Biochemist: The target is the probable glycine cleavage system H protein from Natronomonas pharaonis: MSFDVPADRRYLESHEWAQPDDDVVRVGITDFAQDELGDIVFVELPSVGDRIEHEAEFGVIESIKAVSDLYAPVSGEVVAVNDDLEDAPELVNDDPFGDGWLLEVEADGDDYESLLTADEYEAQIA

The starting antibody Fv, with heavy (HC) and light (LC) chains each numbered sequentially, is: VH: QVQLVQSGAEVKKPGASVKVSCKAFGYTFKKALIHWVRQAPGQGLEWVGWIMPSNDITNYAQKFQGRVTMTRDTSISTAYMELSRLRSDDTAVYYCARFEPKLRRSDIWGQGTMVTVSS VL: DIQMTQSPSSVSASVGDRVTIACRASESVKSRFNWYQQRPGKAPQLLIYAASKLGSGVPSRFSGSGSGTDFTLTINSLQPEDFATYYCQQVFLLQFTFGGGTKLEIK

Computed backbone of the complex, before any changes:
Amino acid sequence: MSFDVPADRRYLESHEWAQPDDDVVRVGITDFAQDELGDIVFVELPSVGDRIEHEAEFGVIESIKAVSDLYAPVSGEVVAVNDDLEDAPELVNDDPFGDGWLLEVEADGDDYESLLTADEYEAQIA
Amino acid sequence: QVQLVQSGAEVKKPGASVKVSCKAFGYTFKKALIHWVRQAPGQGLEWVGWIMPSNDITNYAQKFQGRVTMTRDTSISTAYMELSRLRSDDTAVYYCARFEPKLRRSDIWGQGTMVTVSS
Amino acid sequence: DIQMTQSPSSVSASVGDRVTIACRASESVKSRFNWYQQRPGKAPQLLIYAASKLGSGVPSRFSGSGSGTDFTLTINSLQPEDFATYYCQQVFLLQFTFGGGTKLEIK
């Protein structure tokens, strides 16, 4: 049994991913994390304009069976949130690396370089 | 005005089923949960379950698993609770309430539906 | 399931009194915790959410405090309309649970 772990992004030990794309960093949770949580019913995210800090809580993800804190892979200002998750939280289950994205951040440090590579993260969840 | 309007009182015999409706007004029906809470005469509040109108996901209290079915019709902004194999101790007022996920609160309640189960 | 233990089950008080009502969760619910007021023959009404935030239109004589497992509702300068039953509710897990209720009666 294996989970998808894309090589185009980096990971926190707590199962958040960070994907740089031009001026922003997109954030979500991994395929492993959504499988562990089960059916996701709510995602609590900060507002556009809020600041998040590397390895600090920024939100909450909730399934039928569990409530988990979300930890920021990079520091910066939130510039977008995925509004589709209000009506369709199951996107996080169905497409955790695509349409299930959580937020985008204008990162203001070098935190990305400290994150796990796909190979390092995959070794962790093995 | 934001409100929830429930169907009228029901009298049922043991072993029958009841289906209570809850029509929402004044807000986007898909944006919030509807949950059901009952109260037997002289007793406290008891959570029955909830439904997400947006995607039909349900969650029921363990006590009601296998006897309760919650549904909705988004075209008329109405939630339903059906309770089967009724017993005398199912006699209660059944409330629907809007649960706002972001604030985690039940700010709007229906007026209640009395269901009486007697032989 | 998270069990909610509410105390006392009833309390007698006079207009103008200060009353406190306690609620204990069997495990931490952080601040995902609500209080409701129910007048006789009426549906419950939201009083406090997020442990301490007043619901819309709720008078400032009501206050909530606590986090984790221990919560308190306080009513300062009790008014005639405050004689009702009060319920706590955890909303930390999606299997919601209510306390058993506290009936506030006129002395």

Structural biologist: Every structure here is computed, and every effect reflects how a modelled interface scores, not a measurement.

Biochemist: What happens with HC M52K in CDR-H2 and LC L93K in CDR-L3?

Structural biologist: Predicted affinity is lower, so the starting design remains the current lead. There, HC M52 rests against the target's hydrophobic V41 and P89, while LC L93 grazes target V67. The variant cannot be placed reliably, so its contacts offer no explanation.

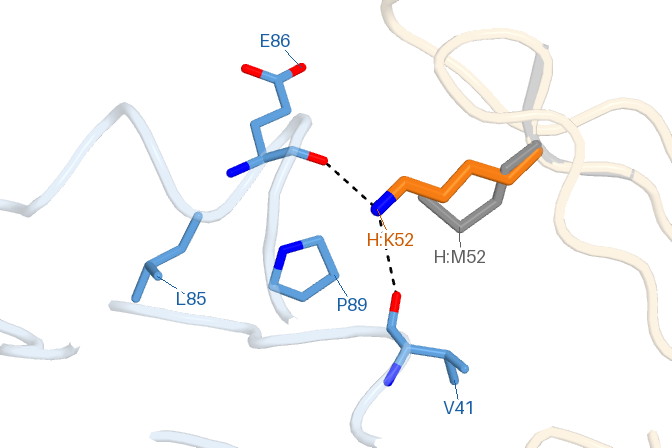
HC M52K near target V41, L85, E86 and P89, with the old binder overlaid on the new pose (old side chain gray, new orange, target residues blue). Each close-up shows one of several predicted models, with close polar atoms joined by dashes; the text goes by what most predictions agree on, which may be fewer bonds.

Biochemist: And HC R104H in CDR-H3 with LC L94F in CDR-L3?

Structural biologist: This variant is predicted to bind better and becomes the current lead. HC 104 trades its salt bridge with target E62 for a hydrogen bond. The larger LC F94 keeps leucine's contacts with target V41 and E62, but not F42. The pose shifts, bringing HC K102 against target F42 and breaking the salt bridge from LC K30 to target D69. Neither edit can take sole credit.

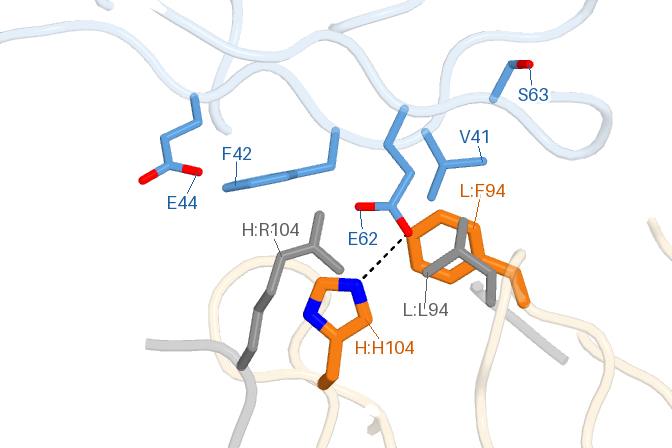
LC L94F and HC R104H with target V41, F42, E44, E62 and S63.

Biochemist: What about HC N55Y in CDR-H2 plus HC P101V in CDR-H3?

Structural biologist: Predicted affinity is about the same, and neither is kept. Tyrosine still lies against target E90, but replaces asparagine's hydrogen bond to it with one to the target's I40 backbone. Valine covers target V41 and F42 as proline does. These may be roughly even exchanges.

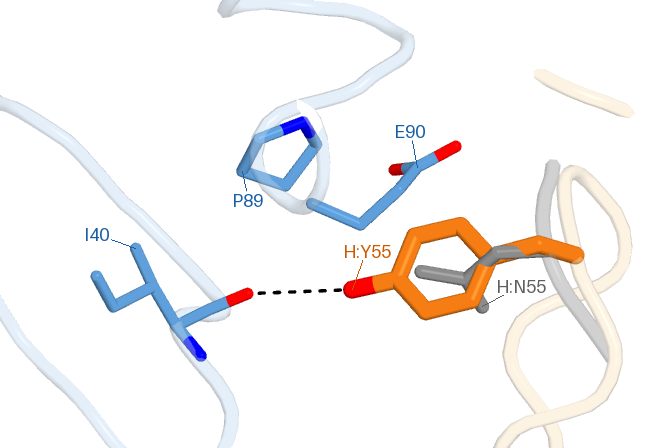
HC N55Y beside target I40, P89 and E90.

Biochemist: How does HC I57N, in CDR-H2, fare?

Structural biologist: It is predicted to bind more weakly and is dropped. Isoleucine sits against target D39, which asparagine hardly reaches. Although aspartate is charged, nonpolar bulk seems more useful here than a small polar group.

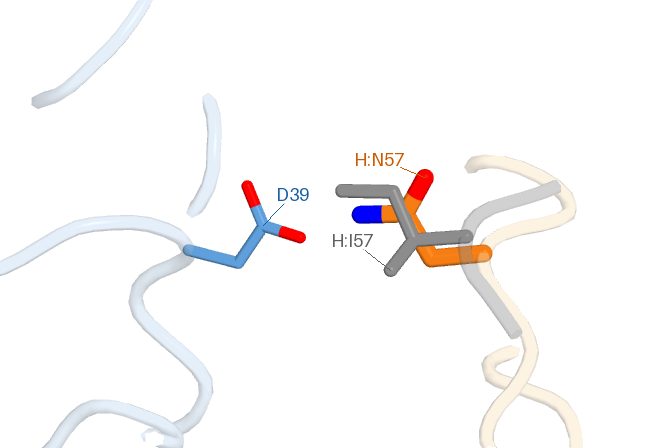
HC I57N beside target D39.

Biochemist: And HC I57L?

Structural biologist: Predicted affinity is higher, so leucine joins the current lead. Both isomers lie against target D39, and the contacts don't explain the difference. Leucine branches farther from the backbone and may simply fit more comfortably.

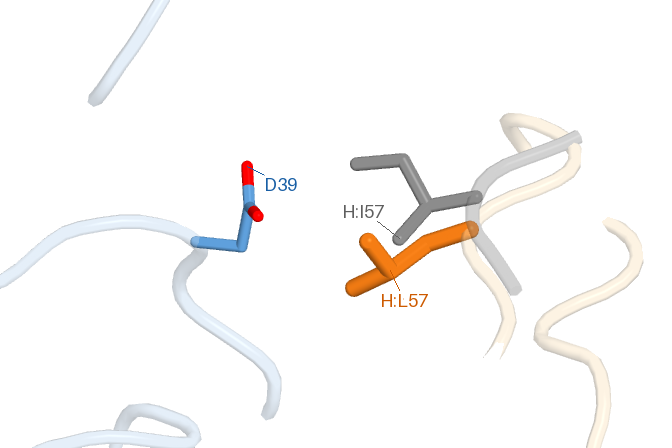
HC I57L beside target D39.

Biochemist: What do HC P101I and HC K102L do in CDR-H3?

Structural biologist: The variant is predicted to bind far worse, and the current lead stands. The original proline and lysine both contact target F42, but the variant has no dependable pose. Losing a backbone constraint and a positive charge together might unsettle the loop, though the pair cannot separate those effects.

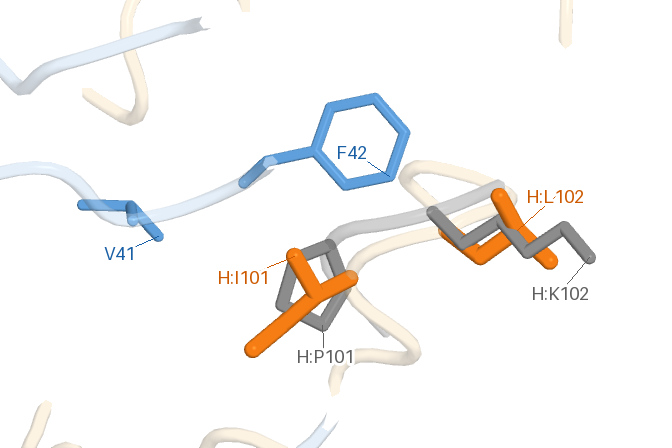
HC P101I and HC K102L with target V41 and F42.

Biochemist: What about HC K102W alone?

Structural biologist: It is inferior by the score and is set aside. Tryptophan meets target F42 as lysine does. Elsewhere, LC F94 gains contact with target S63, and HC K31 loses its packing against target D87. Lysine's flexibility or charge may suit this acidic target better than a bulky ring.

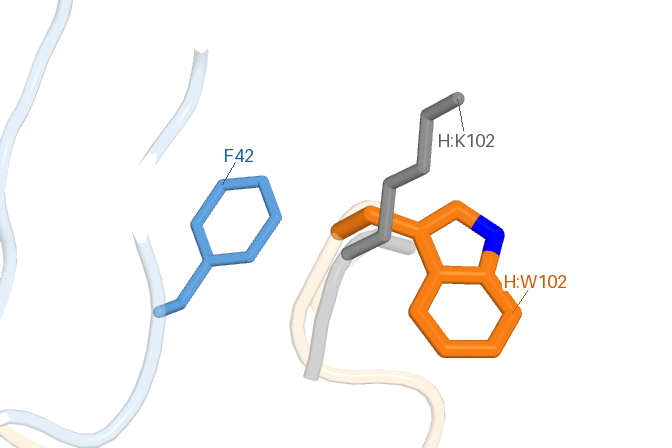
HC K102W beside target F42.

Biochemist: And HC K31S in CDR-H1 with HC W50V in CDR-H2?

Structural biologist: Predicted affinity is lower, so neither carries forward. HC K31 lies against target E86 and D87 and forms a salt bridge with E86, whereas serine only brushes D87. HC W50 covers target V41 and I64, whereas valine makes no consistent contact. The pose also moves, and HC H104 loses its hydrogen bond to target E62. Shortening either side chain could be responsible.

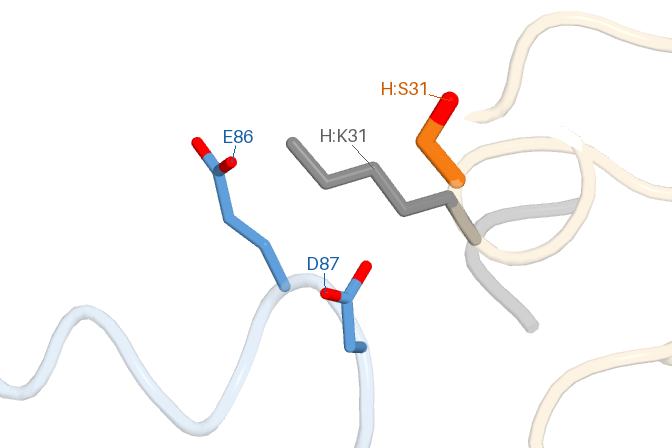
HC K31S with target E86 and D87.

Biochemist: How about LC F92Y and LC Q95K, both in CDR-L3?

Structural biologist: They leave the score essentially level, and the current lead is unchanged. Either ring at LC 92 only skims target V67, and neither residue at LC 95 steadily engages the target. Such marginal positions plausibly tolerate an added hydroxyl or charge.

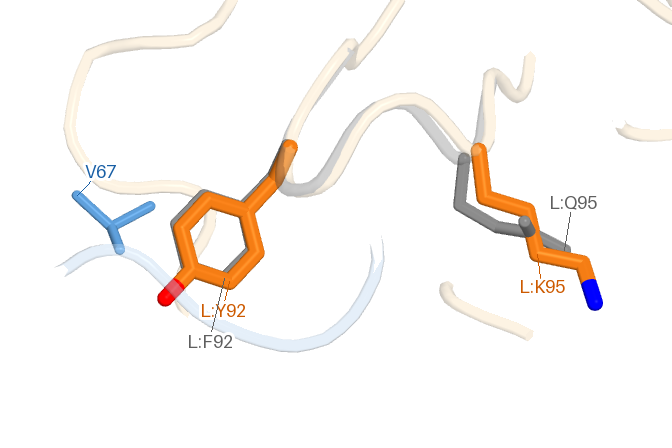
LC F92Y and LC Q95K with target V67.

Biochemist: What does LC R32Y do in CDR-L1?

Structural biologist: The variant is predicted to bind more tightly and takes over as the current lead. Arginine forms a salt bridge with target E62, while tyrosine only lightly touches E62 and V67, so the contacts don't account for the gain. One possibility is that arginine's salt bridge poorly repays the cost of shedding water.

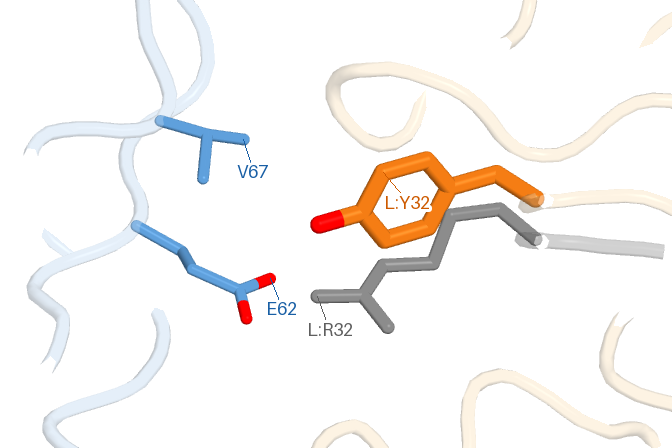
LC R32Y with target E62 and V67.

Biochemist: How do HC M52K and LC L93K fare in this background?

Structural biologist: The pair is again predicted to bind worse and is left out. HC K52 keeps methionine's contact with target P89 and adds a salt bridge to E90, but loses V41. HC N55 also loses its hydrogen bond to target E90. LC L93 rests on target K65 and A66, whereas lysine only skims the stretch from S63 to V67. I suspect the charge beside hydrophobic V41, but this variant doesn't isolate it.

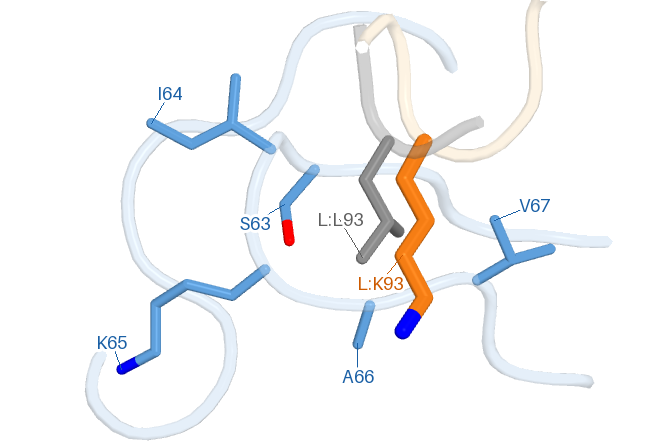
LC L93K along target S63 to V67.

Biochemist: And LC F92Q?

Structural biologist: Predicted affinity hardly moves, so phenylalanine stays. Its faint contact with target V67 disappears with glutamine, which suggests that this ring contributes little.

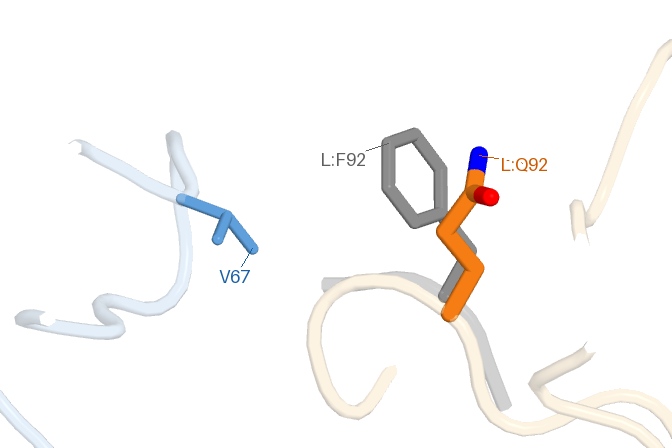
LC F92Q with target V67.

Biochemist: What does LC L93K do by itself?

Structural biologist: It is predicted to bind about equally well and is not adopted here. Lysine lies against target K65 and A66 just as leucine does, probably through its hydrocarbon stem. That points to HC M52K as the likely liability in the earlier pair.

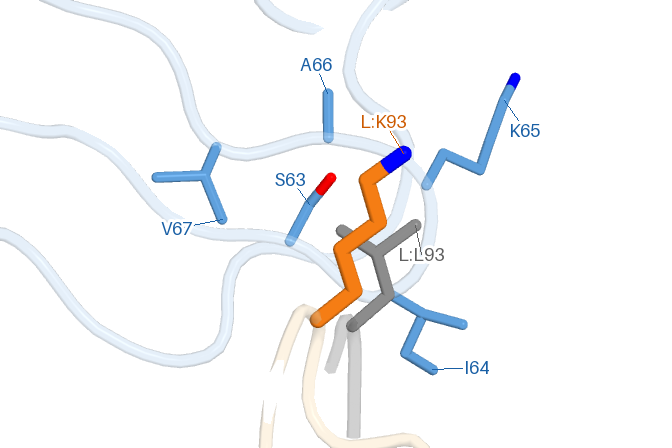
LC L93K beside target S63, I64, K65, A66 and V67.

Biochemist: What about HC M52A?

Structural biologist: That variant is inferior by the score, so methionine remains. Alanine gives up the contacts with target V41 and P89. Hydrogen bonds also vanish from HC S54 to the target's D87 backbone and from HC N55 to target E90. Taken with the lysine variants, this suggests that a long, uncharged side chain fills the spot and supports the neighbouring loop.

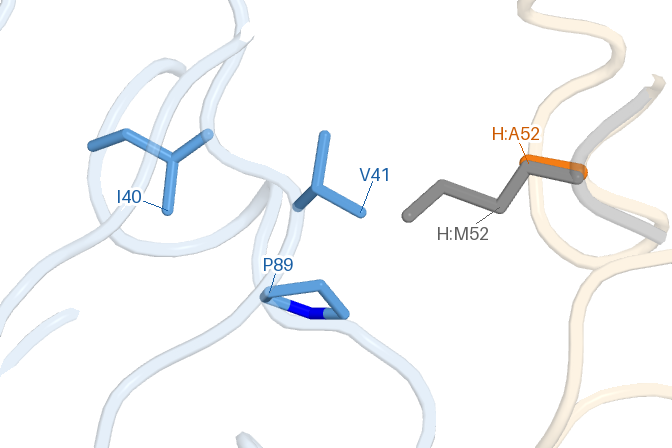
HC M52A with target I40, V41 and P89.

Biochemist: And HC P101I together with LC L93K?

Structural biologist: Predicted affinity is higher, and both enter the current lead. HC 101 still contacts target F42, and LC 93 still contacts target K65 and A66. Around them, HC H104 settles against target F42, LC Y32 hydrogen-bonds to target E62, and HC K31 forms a salt bridge with target D87.

Since LC L93K alone is neutral, isoleucine probably drives the gain, perhaps by fitting F42 better, though the edits might cooperate. This also casts suspicion on HC K102L in the earlier pairing with HC P101I.

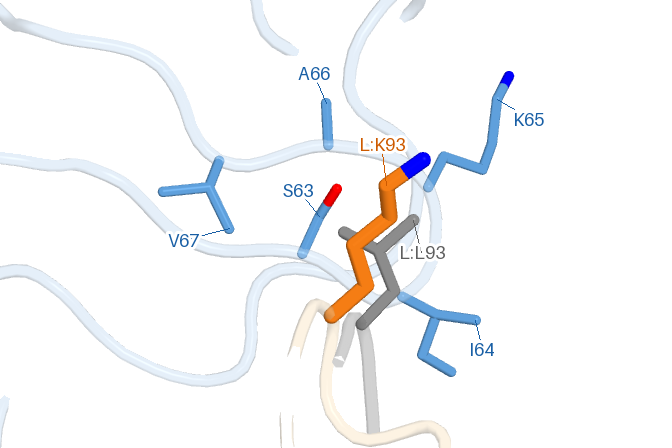
LC L93K with target residues S63 through V67.

Biochemist: What happens with HC N59M in CDR-H2 and HC K102I?

Structural biologist: Predicted affinity is far lower, and neither is kept. In the current lead, HC N59 grazes target I64 and HC K102 leans on target F42. The variant's placement is too uncertain to interpret. I can't separate the edits, but every variant replacing HC K102 with a hydrophobic residue loses ground.

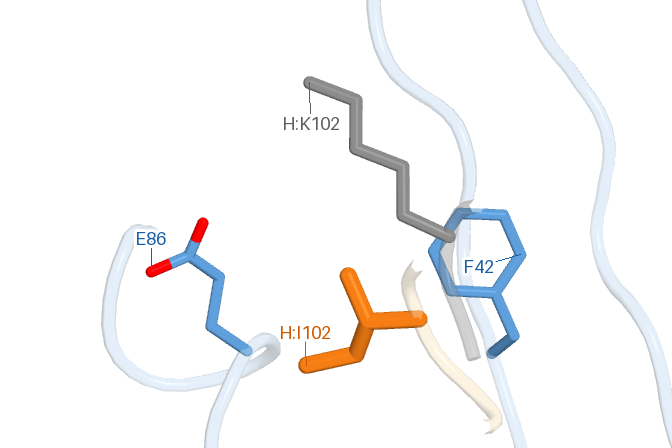
HC K102I with target F42 and E86.

Biochemist: Which design ranks highest overall?

Structural biologist: The one carrying HC I57L, P101I and R104H with LC R32Y, L93K and L94F. It is predicted to bind far better than the start, with moderate confidence in the modelled interface. Its sequence is: VH: QVQLVQSGAEVKKPGASVKVSCKAFGYTFKKALIHWVRQAPGQGLEWVGWIMPSNDLTNYAQKFQGRVTMTRDTSISTAYMELSRLRSDDTAVYYCARFEIKLHRSDIWGQGTMVTVSS VL: DIQMTQSPSSVSASVGDRVTIACRASESVKSYFNWYQQRPGKAPQLLIYAASKLGSGVPSRFSGSGSGTDFTLTINSLQPEDFATYYCQQVFKFQFTFGGGTKLEIK

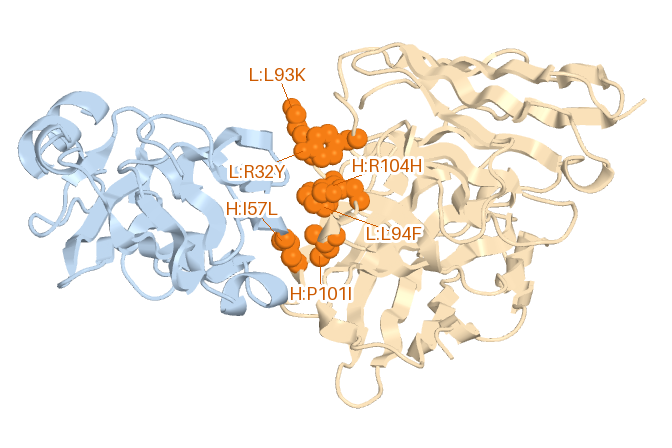
The whole final complex, with the target pale blue, the binder pale orange and side chains that differ from the start as orange spheres.

Biochemist: So what does this target want from a binder?

Structural biologist: The predictions favor nonpolar cover for its hydrophobic residues: HC W50 on target V41 and I64, HC M52 on target P89, HC I101 on target F42, and LC F94 on target V41 and F42. Against target D39, they prefer leucine at HC 57 to isoleucine or asparagine.

For the other acidic residues, they favor polar partners. HC K31 pairs with target D87, HC S54 hydrogen-bonds to that residue's backbone, and HC N55 reaches target E90. HC H104 and LC Y32 offer target E62 hydrogen-bonding rings in place of arginines, though only the tyrosine is assessed alone.

They argue against shrinking or charging HC M52, making HC 57 small and polar, shortening HC K31 and W50 together, or swapping HC K102 for a hydrophobic residue. LC 92, 93 and 95 appear to leave more freedom.